# Minibinder variants against ribosomal protein uL18

The target was bacterial large ribosomal subunit protein uL18.

Target sequence: MADKNIEKNKRARRRRRRVRGSVFGTAECPRLTVAKSLKNIFAQIVDDEKMVTLTAAASNSQNVKSELKKGMTKTEVALKVGEIIAQIAKSSGVNRVVFDRNKHRYHGRIKAVADGARKGGLEF

Starting binder: MEELEELSERPDRIYMELYEEIQELAEELGVDEETKQRALNRLWRAFVAMNEAIMELVEEAEEQ

Computed backbone of the complex, before any changes:
Amino acid sequence: MADKNIEKNKRARRRRRRVRGSVFGTAECPRLTVAKSLKNIFAQIVDDEKMVTLTAAASNSQNVKSELKKGMTKTEVALKVGEIIAQIAKSSGVNRVVFDRNKHRYHGRIKAVADGARKGGLEF
Amino acid sequence: MEELEELSERPDRIYMELYEEIQELAEELGVDEETKQRALNRLWRAFVAMNEAIMELVEEAEEQ
């Protein structure tokens, strides 16, 4: 009797994932996504089902800048951004994420954010 | 490359200012948490699109 509704819900979920490709965040395992510009790096943890941003960290934000030291490389800054977003996420009850490198190669600043996030306690 | 750096930094700065202002105003106005989070998500998507447009120019310049 509920089989029709269960199958309907499974189909809707698959269509949403197909539109976004291979990475999709939920409240229980949200998506850690990264954007880099020429001078800055930005990270967010998002719930794609609700279309909400749960938390964020950026190299040009005041709370990140206060933890940076003179002479840090862009890669070292990215590591710190990863650590900070992980600490905020853990304090909010988020322990696991799916990492979304978008179209970026997994190296340089993108890898550093992931390394920092793992160091800060996130599992992925 | 200096002109591209300045172009790239402007959306970076505006995004962060708006992000921080939305958080402050949501607290002051008593906006519920999910509404604030949806606004921040839409801001993020707009920023990513602007940044991608700029990065196309950057990538073309670096290939020359």
């Amino acid at each position: 009797m509920a089989d029709k509704n269960i199958e309907k819900n499974k189909r809707a979920r698959r269509r949403r994932r197909r539109v976004r490709g291979s990475v999709f965040g939920t409240a229980e395992c949200p998506r850690l996504t990264v954007a880099k510009s020429l001078k800055n790096i930005f990270a967010q943890i998002v719930d794609d089902e609700k279309m909400v941003t749960l938390t964020a960290a950026a190299s040009n934000s005041q709370n990140v800048k206060s933890e940076l030291k003179k002479g840090m490389t862009k890669t070292e800054v990215a590591l710190k951004v990863g650590e900070i977003i992980a600490q905020i996420a853990k304090s909010s009850g988020v322990n696991r994420v799916v990492f979304d490198r978008n179209k970026h190669r997994y190296h340089g600043r993108i890898k550093a954010v992931a390394d920092g996030a793992r160091k800060g306690g996130l599992e992925f | 490359m200096e002109e591209l750096e300045e172009l790239s930094e402007r959306p970076d700065r505006i995004y962060m200012e708006l992000y921080e202002e939305i958080q402050e105003l949501a607290e002051e106005l008593g906006v519920d948490e999910e509404t604030k989070q949806r606004a921040l998500n839409r801001l993020w998507r707009a920023f990513v699109a602007m940044n991608e447009a700029i990065m196309e120019l950057v990538e073309e310049a670096e290939e020359q």

All structures and binding effects here were computed from models of the complex, not measured.

## Helix 2 and the flank of helix 1

R38V was predicted to fall far behind the baseline, the best design so far and at this point the starting binder. Arg38, on binder helix 2, had rested against target Val52, and with valine the complex could not be modelled reliably. A short, β-branched side chain may have lacked the reach, and it also suits a helix less well.

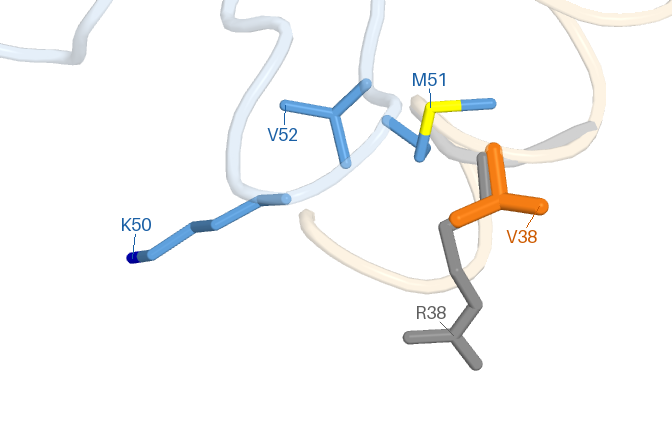
R38V laid onto the earlier design's pose near target Lys50, Met51 and Val52, with the old side chain gray, the new one orange and target residues blue. These views use one predicted model apiece and draw its polar contacts as dashes; the text follows the consensus of the predictions, so the two can differ.

For E20L, the calculation gave much weaker binding. Glu20, on binder helix 1, had made no lasting contact with uL18, yet the leucine variant had no dependable binding mode. The contacts did not explain the loss.

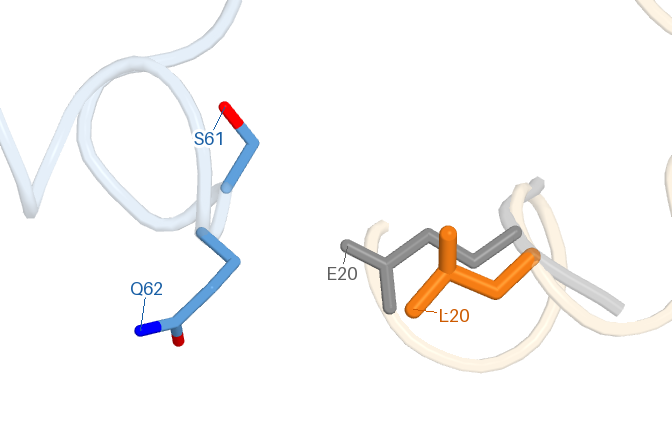
E20L laid onto the earlier design's pose, with target Ser61 and Gln62.

F47Q appeared to hurt predicted binding badly. Phe47, on binder helix 2, had lain against target Phe42, and with glutamine the binder's placement became uncertain. A flexible, polar amide was probably a poor substitute for one aromatic ring meeting another. The starting binder remained the baseline.

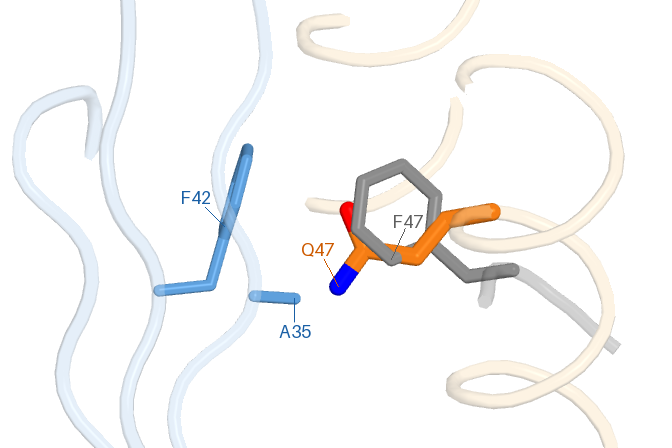
F47Q with target Ala35 and Phe42.

## Along the target strand from Met51 to Ala56

The Y19V form performed far worse than the baseline in the models. Tyr19, on binder helix 1, had reached target Ala56, whereas valine made no persistent contact. The binder moved: its Ile54 and Met55 met target Leu38, while its Asp12 lost a backbone hydrogen bond to target Asn60 and its Met16 left target Asn60 and Ser61. The long aromatic side chain may have helped hold helix 1 in place.

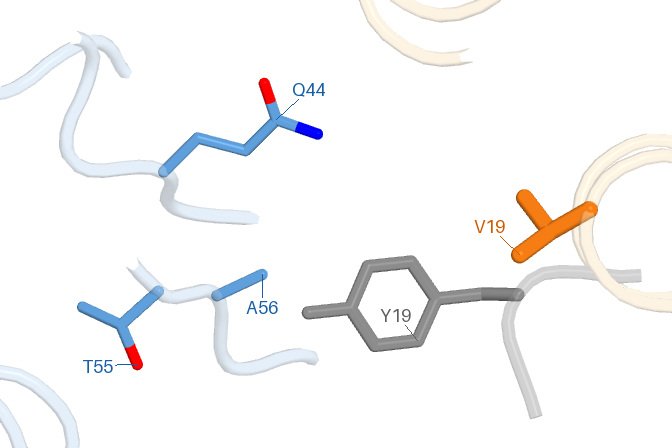
Y19V with target Gln44, Thr55 and Ala56.

Q37F was expected to come out behind the baseline. Gln37, on binder helix 2, had touched target Val52 and Thr53, with a main-chain hydrogen bond to the latter. Phenylalanine instead met target Val46, Met51 and Val52, and that bond disappeared as the binder repositioned. Binder Glu34 and Arg38 gained contact with target Met51, but helix 1 lost links to target Ala56, Asn60 and Ser61. The new hydrophobic contacts apparently did not make up for the displacement.

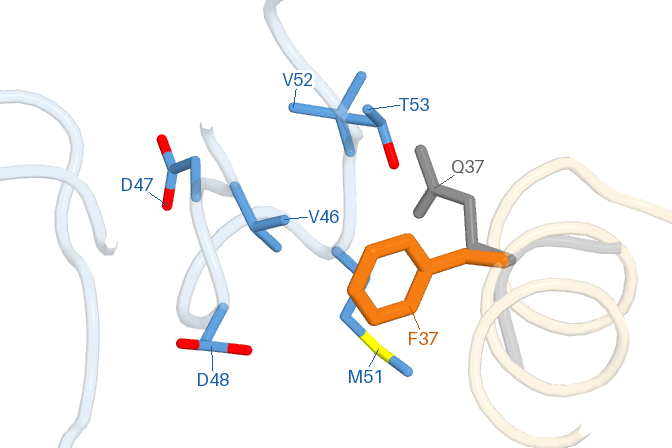
Q37F, with the old binder laid onto the new pose, near target Val46, Met51, Val52 and Thr53.

With Y19F, computed binding was weaker. The binder's phenylalanine still touched target Ala56, as tyrosine had, so the contacts left the drop unexplained. Its smaller cost compared with valine suggested that the ring did part of the work and the hydroxyl added something further.

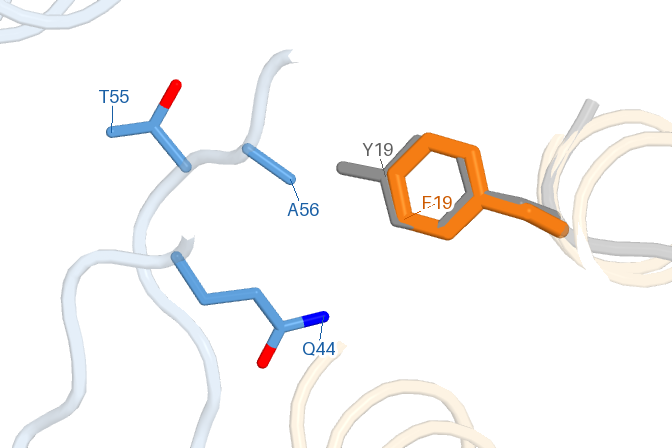
Y19F with target Gln44, Thr55 and Ala56.

N41G seemed, by prediction, to damage binding severely. Asn41, on binder helix 2, had sat against target Met51 and Val52 and hydrogen-bonded to target Thr53 through both side chain and backbone. Glycine left the model without a credible arrangement, plausibly because it removed the side chain covering this strand and loosened the helix. None of these mutations was kept.

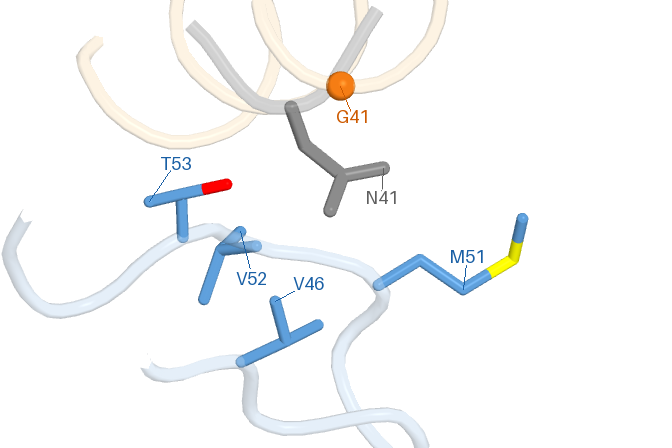
N41G with target Val46, Met51, Val52 and Thr53.

## Around the target's Lys36–Asn40 segment and Asn60

Against uL18, the R13F form was modelled as much worse than the baseline. Arg13, on binder helix 1, had only grazed target Asn60, but with phenylalanine no trustworthy complex emerged. So slight a contact did not account for the result, though a hydrophobic ring may have suited this polar edge poorly.

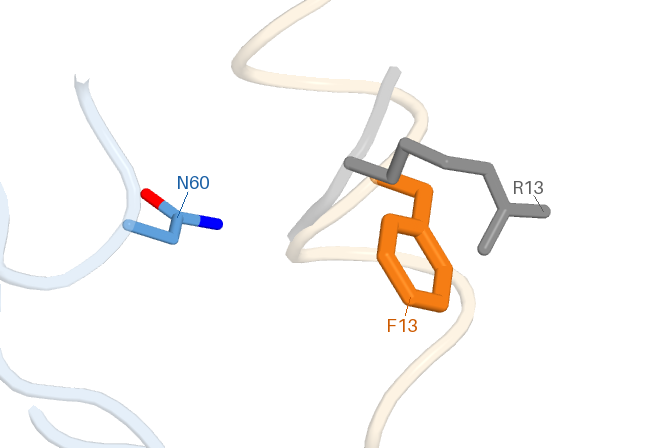
R13F with target Asn60.

M55N was predicted to finish ahead of the baseline. Met55, on binder helix 2, had merely brushed target Leu38. Asparagine formed a hydrogen bond to the backbone of target Lys36, while binder Asn51 lost its contact with target Ser37. A short amide pairing with an available main-chain group was probably worth more than a glancing hydrophobic contact. This variant became the baseline.

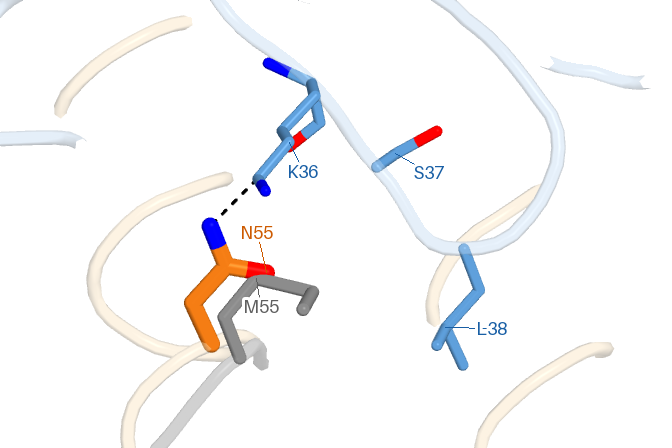
M55N with target Lys36, Ser37 and Leu38.

For Y19H, computed binding dropped sharply. Unlike tyrosine, the binder's histidine did not hold contact with target Ala56. Hydrogen bonds from binder Asp12, Tyr15 and Gln37 to target Asn60, Gln44 and Thr53, respectively, also vanished. Binder Met16 gained contact with target Ala58 and binder Asn51 regained target Ser37. Taken with valine and phenylalanine, the smaller, more polar ring suggested that the position needed tyrosine's full length, beyond aromaticity alone.

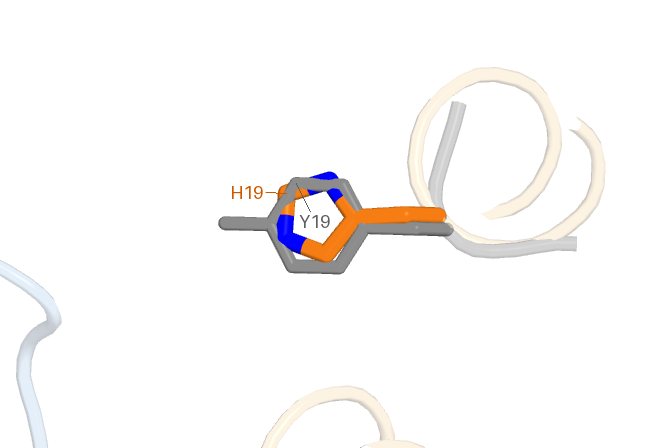
Y19H, with the old binder laid onto the new pose and no target residue close enough to be drawn.

D12A looked highly harmful to predicted binding. Asp12, on binder helix 1, had hydrogen-bonded to target Ser37 and Asn40, lain against target Asn40 and Phe42, and made a backbone hydrogen bond to target Asn60. The alanine variant could not be placed with confidence. A methyl group cannot accept hydrogen bonds, so the mutation likely removed an anchor on the target loop.

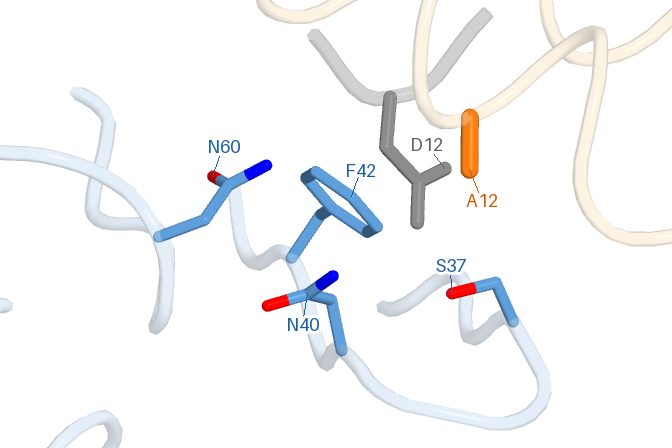
D12A with target Ser37, Asn40, Phe42 and Asn60.

The E56W form fared far worse than the baseline in the calculation. Glu56, on binder helix 2, had no consistent target partner, and tryptophan left the binding mode unresolved. The contacts offered no explanation, although losing a negative charge might have mattered against so basic a target. The M55N variant stayed the baseline.

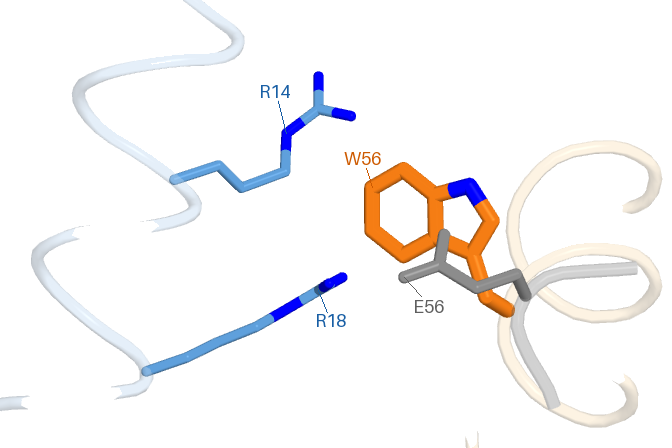
E56W laid onto the earlier design's pose, with target Arg14 and Arg18.

## The middle of helix 2 and the periphery

N41Y was expected to come out ahead of the baseline. The binder's tyrosine kept asparagine's contacts with target Met51 and Val52 and the backbone hydrogen bond to target Thr53. It gave up the side-chain bond to Thr53, but reached target Val46 and hydrogen-bonded to target Asp48. Binder Arg38 no longer touched target Val52.

Read alongside the glycine variant, this suggested that the site rewarded coverage of its hydrophobic patch, with tyrosine's hydroxyl suiting the acidic rim. The mutation was carried forward, making M55N/N41Y the baseline.

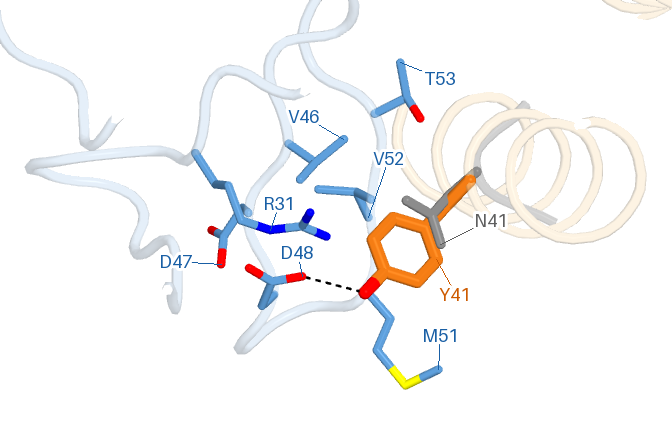
N41Y with target Val46, Asp48, Met51, Val52 and Thr53.

With W44F, computed binding was essentially unaltered. Trp44, on binder helix 2, had spanned target Thr33, Val34, Ala35, Phe42 and Gln44. Phenylalanine retained only Ala35 and Gln44, and elsewhere binder Glu5 gained a salt bridge to target Lys39. Either the smaller ring covered what mattered or the salt bridge offset the loss; the variant did not separate these possibilities. Tryptophan was retained.

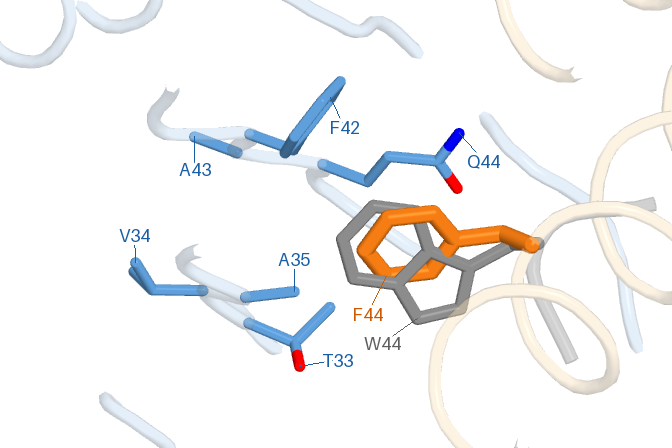
W44F with target Thr33, Val34, Ala35, Phe42, Ala43 and Gln44.

V48L seemed to help binding in the prediction. Val48, on binder helix 2, had made marginal contact with target Ala35 and Asn102, and leucine only skimmed Ala35. Binder Trp44, a helical turn away, gained contact with target Ala43. The direct contacts explained little, so leucine may have acted by adjusting the tryptophan or steadying the helix. M55N/N41Y/V48L became the baseline.

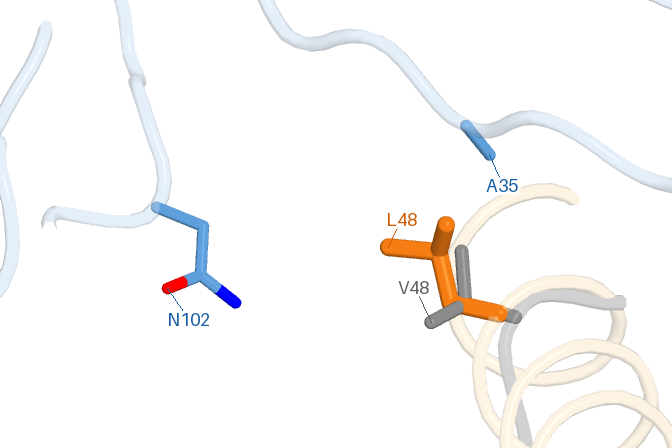
V48L with target Ala35 and Asn102.

The E27K form performed on a par with the baseline in the models. Neither glutamate nor lysine at this position on binder helix 1 engaged uL18 persistently, which probably explained why reversing the charge mattered so little. It was not adopted.

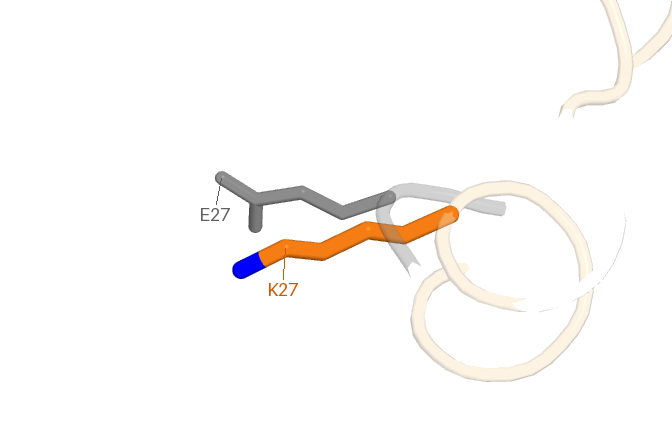
E27K, with no target residue close enough to be drawn.

A49P was predicted to finish level with the baseline. Neither alanine nor proline at this site on binder helix 2 held a target contact, though binder Trp44 lost target Ala43. Proline usually disrupts a helix, so the neutral prediction was weak evidence that it would be harmless. Alanine was kept.

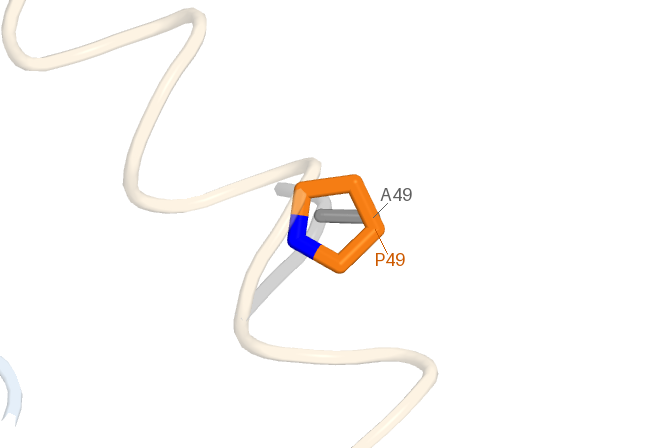
A49P, with no target residue close enough to be drawn.

## The complete interface

The best design overall was M55N/N41Y/V48L. It had a confidently modelled interface and was predicted to bind far better than the starting binder.

Final binder: MEELEELSERPDRIYMELYEEIQELAEELGVDEETKQRALYRLWRAFLAMNEAINELVEEAEEQ

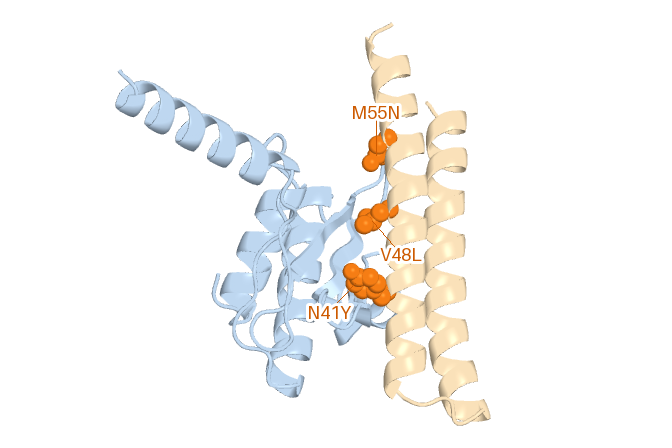
The whole final complex, with the target pale blue, the binder pale orange and the side chains changed by M55N/N41Y/V48L as orange spheres.

On binder helix 1, the predictions favored an aspartate at position 12 to hydrogen-bond with target Ser37 and Asn40, and tyrosine at 19 to reach target Ala56. Binder Glu9 paired with target Lys39, Tyr15 met target Phe42 and Gln44, and Met16 met target Asn60 and Ser61, although these positions were never varied.

On binder helix 2, they favored aromatic side chains over the target's strands: tyrosine at 41 across Val46, Met51 and Val52 with a hydrogen bond to Asp48, tryptophan or phenylalanine at 44 over Ala35 and Gln44, and phenylalanine at 47 against Phe42. Binder position 48 preferred leucine to valine. Asparagine at 55 joined binder Asn51 in bonding to the backbone of target Lys36, and glutamine at 37 preserved the main-chain link to target Thr53.

The models argued against shortening binder residues 12, 19, 38 or 41, making 47 polar, or placing a bulky ring at 37. They also disfavored swapping binder Arg13, Glu20 or Glu56 for the hydrophobic residues tried, even though those positions made little or no contact with the target.